# Reading the swaps in a minibinder for a cyanobacterial protein

The target, a formylglycine-generating enzyme family protein from Cyanophyceae: MLQYSSHFKNEVAPVENISWVDAIEFCDRLSKLTGRNYRLPSEAEWEYACLGGKSTRYYFGDKISSDFANYDGRFQYESEASVKYRDKTTPVGTFSPNNFGLYDMHGNVWEWCADPWHKDYRGRPTNASVWDLGGDPQYRVLRGGSWNHDAWECRATNRRKDPFVNWYNYYGFRIALSK

The starting binder, a 76-residue minibinder: MRRRLTFRASSSVDGVFILQVEKVPSDDPDEWEIRLSVSTPLDDGTRTVEETIVVFGPDGELVSVEESVEVVDDDD

The two are predicted to dock like this:
């Protein structure tokens, strides 16, 4: 008998129906209430955290299946061993974390990053800071794919943009806490 | 609009912790619960897990903060 889920005290799902503006306001409010520096991660921080020291398409390797992530498995790009379409978010802990202890970096919900959209990488910072020069600030970066998007969209390096006021039940976020 | 939020632990790189924001099922719709969980690897193959539970009232006032620390094996 497998008891994998028993090591989590509470099963919770990621927040969805969140605009970039909502995420920023949440971070600002949490920072004021706690006296700490909570913010959206930069796109560079997100991607680094996603891979956990790997250089593969996904933190678990170059192949994906529905045993590794919650994504729309109805559209296969390769011969994936197991595919599902769950039509909803899944609780954190349904899948194994990456080397940094982070869950659901591929699929579940798209995650807002702080950066405005840039079409290419010319002039991007050489560090992990937010790239806020020269971009289109009406659009913000989303990463990771979602329960409603295919395997290819869930790759660590794939990028999405949307207007910063838009929200969907497959848009969420995670936060960064700075020293 | 009210949301219940729980953050799941992330590892720190260069003093930056990455946290997932999560909904928590609740019997009390008038409170927000935020659970922050920060996981830090140690040299001996274990990790510390620090949990902070922050509860907000319906008007966004701070109701409580609880903190705990636990050491767990990395292979769990």
């Amino acid at each position: 008998m497998l008891q994998y889920s028993s090591h989590f005290k509470n099963e919770v799902a990621p927040v969805e129906n969140i605009s970039w503006v909502d995420a920023i306001e949440f971070c600002d409010r949490l920072s004021k209430l706690t006296g700490r520096n909570y913010r959206l991660p930069s796109e560079a921080e997100w991607e680094y955290a996603c891979l956990g020291g790997k250089s593969t398409r996904y933190y678990f390797g170059d192949k994906i299946s529905s045993d590794f992530a919650n994504y729309d498995g109805r559209f296969q790009y390769e011969s994936e061993a197991s595919v599902k379409y769950r039509d909803k978010t899944t609780p954190v802990g349904t899948f194994s974390p990456n080397n940094f202890g982070l869950y659901d970096m591929h699929g579940n919900v798209w995650e807002w990053c702080a950066d405005p959209w840039h079409k290419d990488y010319r002039g991007r910072p050489t560090n992990a800071s937010v790239w806020d020069l020269g971009g289109d600030p009406q659009y913000r970066v989303l990463r990771g794919g979602s329960w409603n998007h295919d395997a290819w969209e869930c790759r660590a390096t794939n990028r999405r943009k949307d207007p910063f006021v838009n929200w969907y039940n497959y848009y969420g976020f995670r936060i960064a806490l700075s020293k | 609009m009210r949301r219940r939020l729980t953050f799941r632990a992330s590892s720190s790189v260069d003093g930056v912790f990455i946290l997932q924001v999560e909904k928590v099922p609740s019997d009390d719709p008038d409170e927000w619960e935020i659970r922050l969980s920060v996981s830090t690897p140690l040299d001996d193959g274990t990790r510390t897990v620090e949990e902070t539970i922050v509860v907000f009232g319906p008007d966004g006032e701070l109701v409580s903060v609880e903190e705990s620390v636990e050491v767990v094996d990395d292979d769990d």

At the start, the binder's strand 2 pairs backbone to backbone with the target's Ile175 and Leu177. Strands 1 and 3 meet the target's helical Phe26, and a binder loop rests near its Tyr48 and Phe100. Each mutant is built from, and compared with, the incumbent, the best design so far.

All structures and binding effects here are computed, not measured, and may be mistaken.

## Leu19 to Met, Lys23 to Arg

Would the binder bind better or worse after these swaps?

Prediction: Far better.

On strand 2, Met19 keeps leucine's packing and backbone bond with target Ile175 but leaves target Tyr38. Arg23 trades lysine's salt bridge with target Glu16 for hydrogen bonds to the target's Tyr4 and the backbone of its Phe8 and Asn10. Arginine's branched tip suits such bonding, though neither swap can be credited alone. This mutant becomes the incumbent.

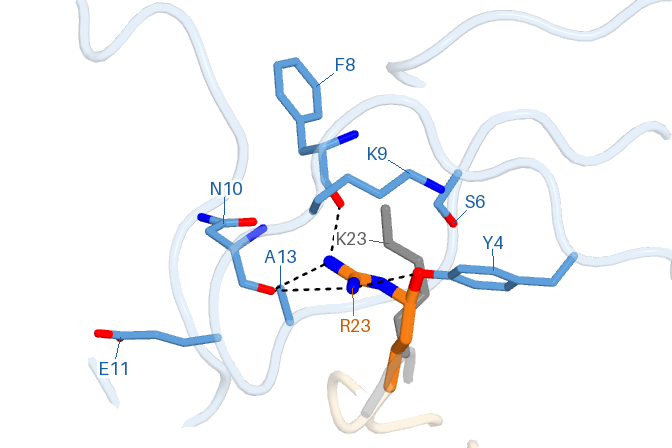
Lys23 to Arg near target Tyr4, Ser6, Phe8 and Asn10, with the old side chain gray, the new one orange and target residues blue. Each close-up shows one of several predicted models, with close polar atoms joined by dashes; only those that persist from model to model count as bonds in the text.

## Arg3 to Asp, Glu22 to Thr, Val24 to Pro

Do these swaps leave binding unchanged?

Prediction: No, binding drops sharply.

Binder positions 3 and 24 only graze the target, before and after. Thr22 keeps target Val12 but exchanges Val92 for Ala13 and Pro14. The pose shifts, and binder Phe7 loses target Phe26 and Ile175. Proline, lacking a backbone NH, may disturb strand 2.

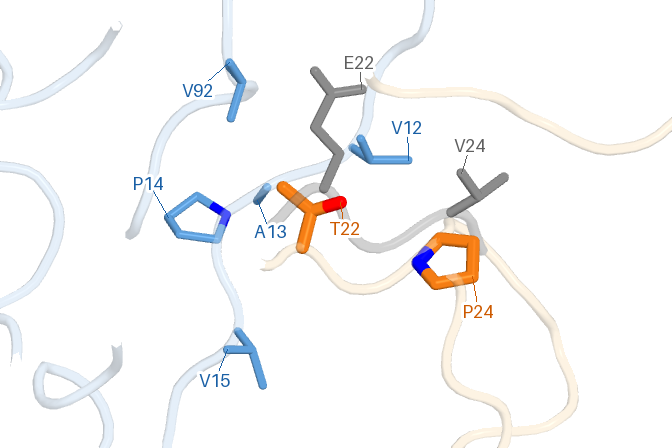
Glu22 to Thr and Val24 to Pro, with target Val12, Ala13, Pro14 and Val92.

## Gln20 to Phe, Phe56 to Trp

Is this mutant worse at binding than the incumbent?

Prediction: Yes, much worse.

Binder Gln20 lies against target Val92, Tyr103 and Arg174 and hydrogen-bonds to Asp104. Phe56, on strand 4, touches target Met1, Arg29 and Leu33. The mutant has no reliable pose, so its contacts are unknown. Phenylalanine cannot supply glutamine's hydrogen bond, and either larger side chain could crowd the interface.

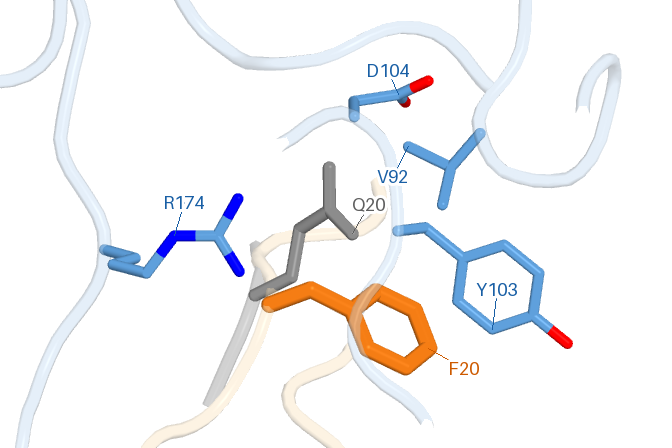
The site of Gln20 to Phe, with target Val92, Tyr103, Asp104 and Arg174.

## Leu5 to Ala, Met19 to Ile

Should this mutant take priority when choosing binders to make?

Prediction: No, move it well down the list; binding falls steeply.

Ala5 loses leucine's contact with target Phe26, and its strand 1 neighbor Phe7 loses target Phe26 and Ile175. Ile19 keeps methionine's contacts and adds target Leu177. Thinner hydrophobic packing is a plausible cause, but isoleucine may also contribute.

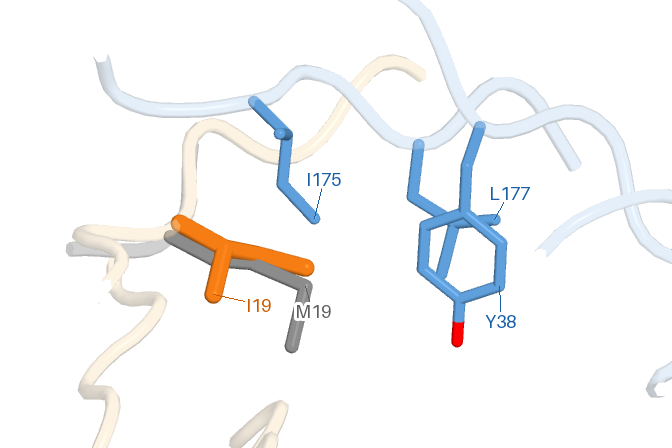
Met19 to Ile, with target Tyr38, Ile175 and Leu177.

## Val21 to Ala, Gly60 to Gln

Is binding tighter or looser after these swaps?

Prediction: Tighter.

Ala21 touches target Val15 just as valine does. In a binder loop, Gln60 keeps glycine's backbone bond to target Arg29 and adds packing on Met1. The added contact may help, or the smaller alanine may let strand 2 settle. Both swaps join Met19 and Arg23 in the incumbent.

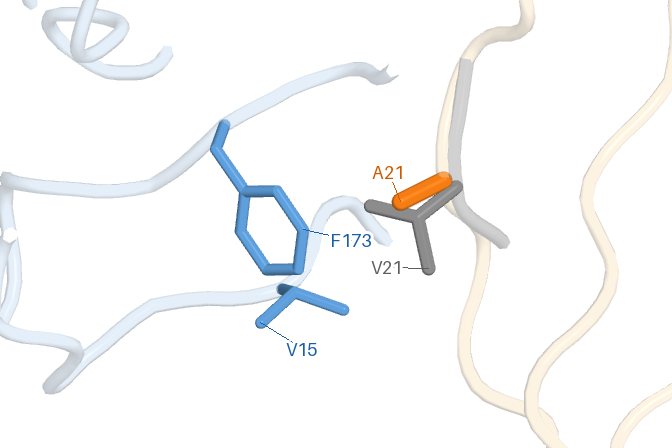
Val21 to Ala, with target Val15 and Phe173.

## Ser11 to Ala, Val13 to Ile, Glu22 to Leu

Might these swaps make the design a weaker binder?

Prediction: Not weaker, just about equivalent.

Ala11 loses serine's hydrogen bond to the backbone of target Phe100. Ile13 adds target Ala49 to valine's Tyr48 and Phe100, while Leu22 adds target Ala13 and Pro14 to glutamate's Val12 and Val92. Binder Gln20 loses target Val92 and Tyr103. Gains and losses may cancel, and the incumbent stays.

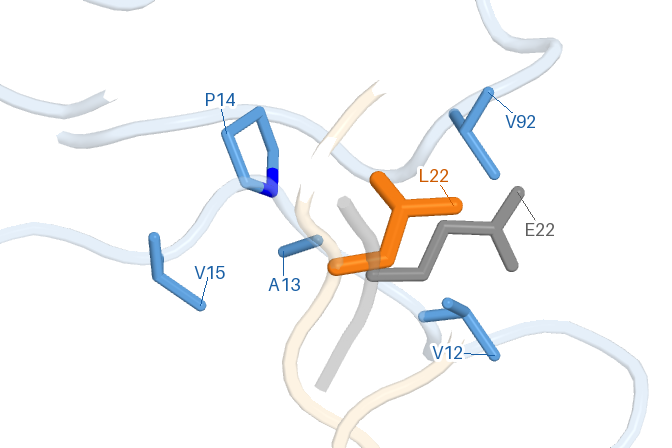
Glu22 to Leu, with target Val12, Ala13, Pro14 and Val92.

## Val13 to Ile, Met19 to Ile

Would binding be better or worse with this pair?

Prediction: Far worse.

Ile13 touches target Tyr48 and Phe100, like valine. Ile19 keeps target Ile175 but exchanges Leu177 for Tyr38, and binder Phe7 loses target Phe173. Since Ile13 appears in the preceding, neutral mutant, suspicion falls on Ile19. Branching next to the backbone may fit less well here than flexible methionine.

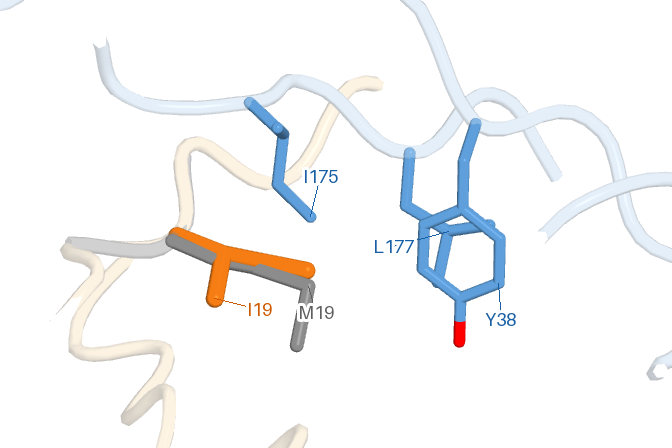
Met19 to Ile, shown beside target Tyr38, Ile175 and Leu177.

## Gln20 to Arg, Arg23 to Lys, Ile34 to Thr

Is binding unchanged by these swaps?

Prediction: No, it goes down a long way.

No dependable pose emerges. Arg20 would put a positive charge by target Arg174, where glutamine bonds to Tyr103 and Asp104. Lys23 removes the arginine tip that bonds to target Tyr4 and Ser6. Thr34 makes strand 3's contact with target Phe26 more polar. These possible costs cannot be separated.

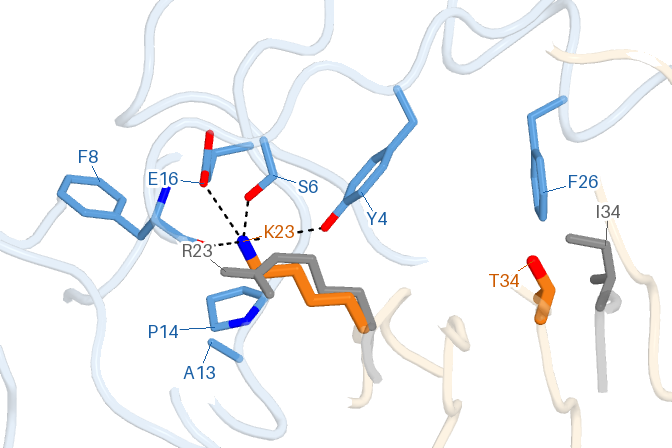
The sites of Arg23 to Lys and Ile34 to Thr, with target Tyr4, Ser6, Ala13 and Phe26.

## Trp32 to Arg, Val65 to Ala

Does this mutant bind worse than the incumbent?

Prediction: Yes, worse.

On strand 3, Arg32 gives up tryptophan's packing on target Tyr4. On strand 5, Ala65 loses valine's faint contact with target Leu33. Binder Phe56 and Gln60 also lose target Arg29, and binder Leu62 loses Leu33. Removing hydrophobic side chains may loosen how the sheet meets this helix.

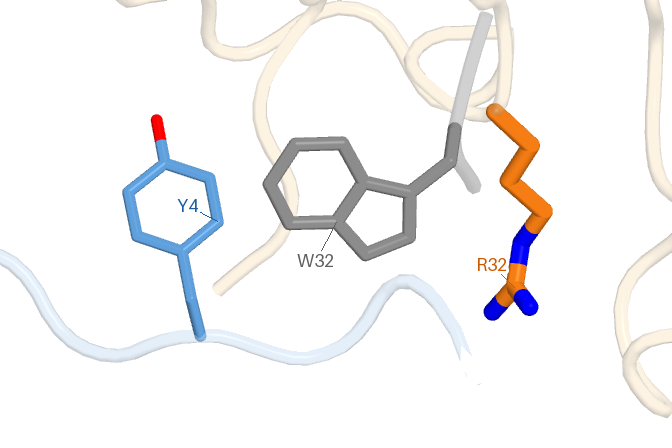
Trp32 to Arg, with target Tyr4.

## Ile34 to Leu, Gln60 to Met

Does this pair deserve priority?

Prediction: No; binding falls markedly.

Leu34 still packs against target Phe26. Met60 only brushes target Leu2, without glutamine's Met1 contact or backbone bond to Arg29. Farther away, binder Ser11 and Val13 lose target Phe100. A side-chain swap need not break a backbone bond, so the binder probably sits differently.

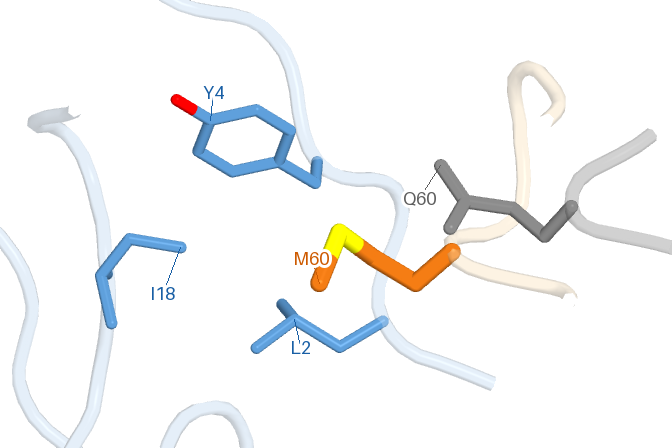
Gln60 to Met, with the old binder laid onto the new pose, near target Leu2, Tyr4 and Ile18.

## Val13 to Ile, Arg23 to Leu, Trp32 to Ile

Tighter or looser binding after these swaps?

Prediction: Tighter.

Ile13 adds target Ala49 to Tyr48 and Phe100, a hydrophobic patch suited to its extra carbon. Leu23 sheds arginine's side-chain bonds, keeping only the backbone bond to target Ala13. Ile32 leaves target Tyr4 and skims Leu2. The contacts do not fully explain the gain, but Arg23's bonds and Trp32's packing appear dispensable in this combination. All three swaps enter the incumbent.

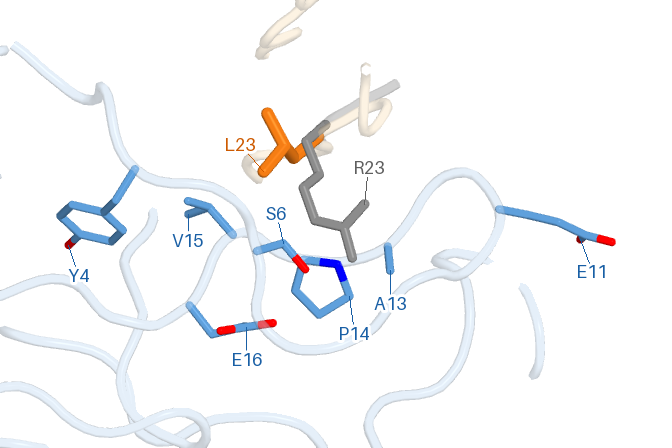
Arg23 to Leu, with target Tyr4, Ser6, Glu11 and Ala13.

## Ile13 to Tyr, Glu22 to Leu, Pro25 to Ser

Could these swaps weaken the binder?

Prediction: Yes, it is a much weaker binder.

Tyr13 keeps target Tyr48 but abandons Ala49 and Phe100 for Ala128. Leu22 keeps target Val92 and loses Val12. In the loop after strand 2, Ser25 loses proline's packing on target Asn10 and grazes Glu11. Tyrosine may be too large for isoleucine's niche, and serine may slacken its loop.

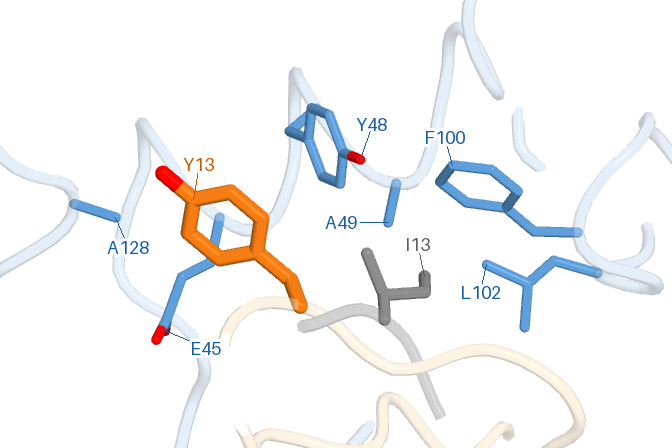
Ile13 to Tyr, with target Tyr48, Ala49, Phe100 and Ala128.

## Arg3 to Lys, Ile13 to Arg, Ile34 to Met

Would the design bind better or worse after these three swaps?

Prediction: Far worse.

In the incumbent, Arg3 bonds to the backbone of target Tyr4, Ile13 sits among target Tyr48, Ala49 and Phe100, and Ile34 meets target Phe26. The mutant cannot be placed with confidence. A charge in the hydrophobic niche at position 13 is a likely cost, though it is not tested alone.

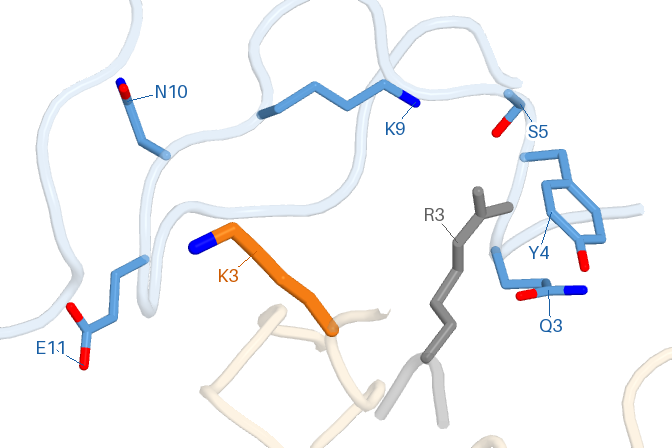
The site of Arg3 to Lys, with target Gln3, Tyr4 and Ser5.

## Phe7 to Tyr, Glu31 to Gln

Does this pair leave binding unchanged?

Prediction: No, binding declines greatly.

Binder position 31 makes no lasting target contact either way. Tyr7 keeps target Phe26 and Ile175 but loses Phe173, while binder Ile13 slips off target Ala49 and Phe100. The added hydroxyl probably suits these nonpolar surroundings poorly.

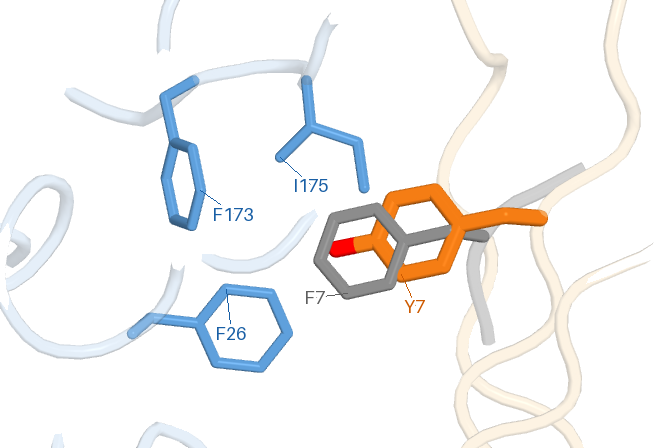
Phe7 to Tyr, with target Phe26, Phe173 and Ile175.

## Asp14 to Ile, Glu67 to Tyr

Is this mutant a worse binder than the incumbent?

Prediction: Yes, far worse.

Ile14 packs against target Tyr48, which aspartate only brushes. On strand 5, Tyr67 loses glutamate's salt bridge with target Arg36. Binder Ile13 loses target Ala49, and binder Gln20 loses target Tyr103. Replacing aspartate might reshape its loop, but the contacts do not settle the cause.

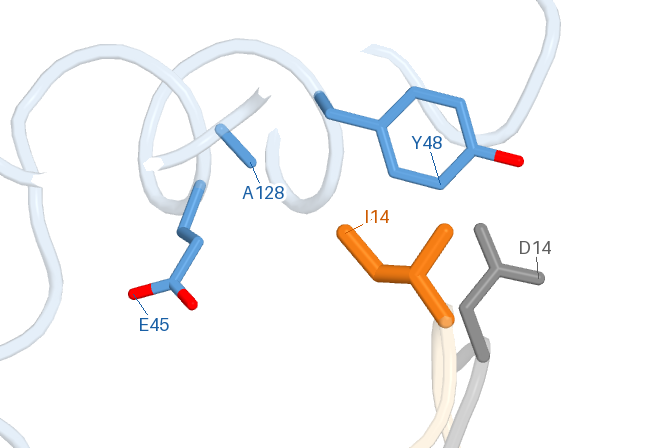
Asp14 to Ile, with target Glu45, Tyr48 and Ala128.

## Thr48 to Val, Glu67 to Arg

Is there reason to prioritize this mutant?

Prediction: No particular reason; binding is about the same.

Binder position 48, on strand 4, has no stable target contact either way. Arg67 exchanges the salt bridge with target Arg36 for packing on Thr34 and a hydrogen bond to its backbone. The bridge appears replaceable, so its loss alone is a poor explanation for the preceding mutant. The incumbent stays.

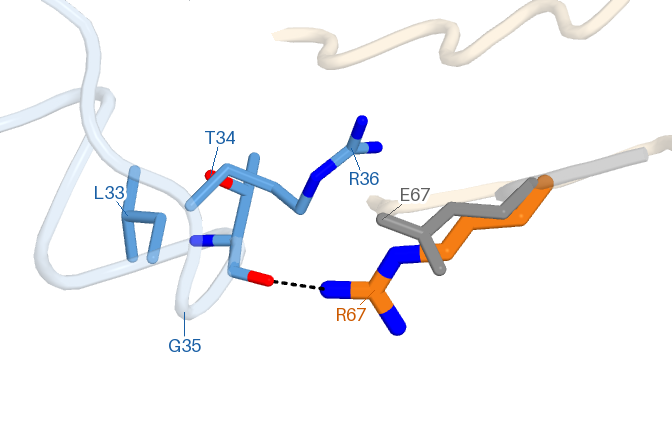
Glu67 to Arg, with target Leu33, Thr34, Gly35 and Arg36.

## Val16 to Lys, Phe17 to Met

Is binding tighter or looser with this pair?

Prediction: Much looser.

On strand 2, Val16 lightly touches the target around Arg39, Glu45 and Ala176. Phe17 makes a backbone bond with target Leu177 and packs on it and Lys179. The mutant yields no trustworthy pose. A long charged side chain and the loss of a ring may together unsettle the strand pairing.

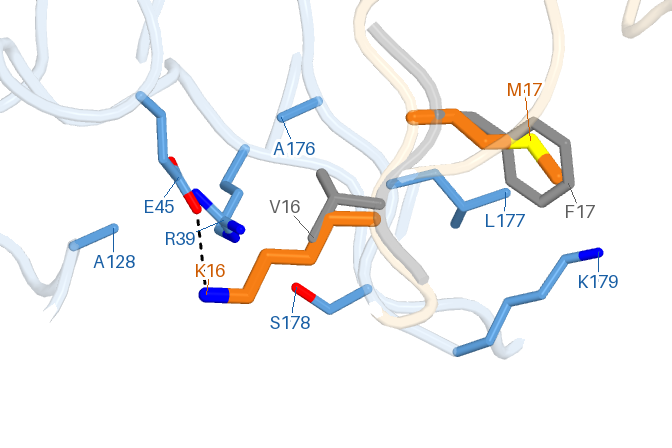
The sites of Val16 to Lys and Phe17 to Met, with target Arg39, Glu45, Ala176, Leu177 and Lys179.

## The final design

The best design overall comes from Val13 to Ile, Arg23 to Leu and Trp32 to Ile, added to Leu19 to Met, Val21 to Ala and Gly60 to Gln. It is predicted to bind far better than the start, with a confidently modelled interface.

Its sequence: MRRRLTFRASSSIDGVFIMQAELVPSDDPDEIEIRLSVSTPLDDGTRTVEETIVVFGPDQELVSVEESVEVVDDDD

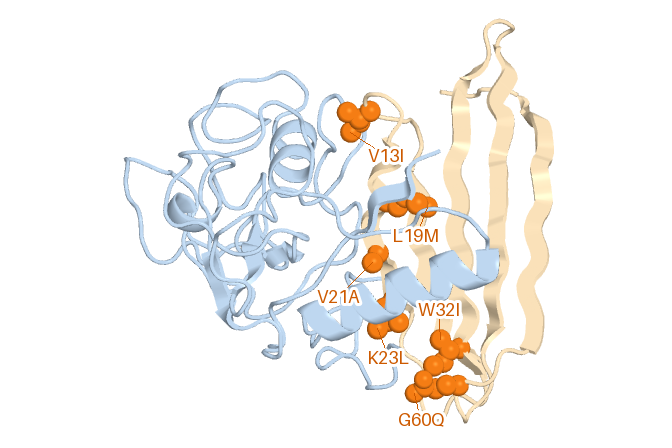
The final complex, with the target pale blue, the binder pale orange and side chains that differ from the start as orange spheres.

## What this target wants

The predictions favor a strand bonded to the target's backbone, with binder Phe17 at Leu177, Met19 at Ile175 and Leu23 at Ala13. Along it, they favor a neutral, polar Gln20 by target Tyr103 and Asp104, and they accept a small Ala21.

They also favor closely fitted hydrophobic side chains: binder Leu5, Phe7 and Ile34 around target Phe26, Phe56 by target Leu33, and valine or isoleucine at position 13 by target Tyr48 and Phe100. Binder Gln60 sits at the edge, its backbone bonded to target Arg29. Binder position 67 accepts either glutamate or arginine.

Swaps to avoid include isoleucine at binder position 19, tyrosine at 7, lysine at 16, proline at 24, and aromatic or positively charged residues at 13 or 20. Each appears only alongside other swaps, so these cautions are inferences from the predictions.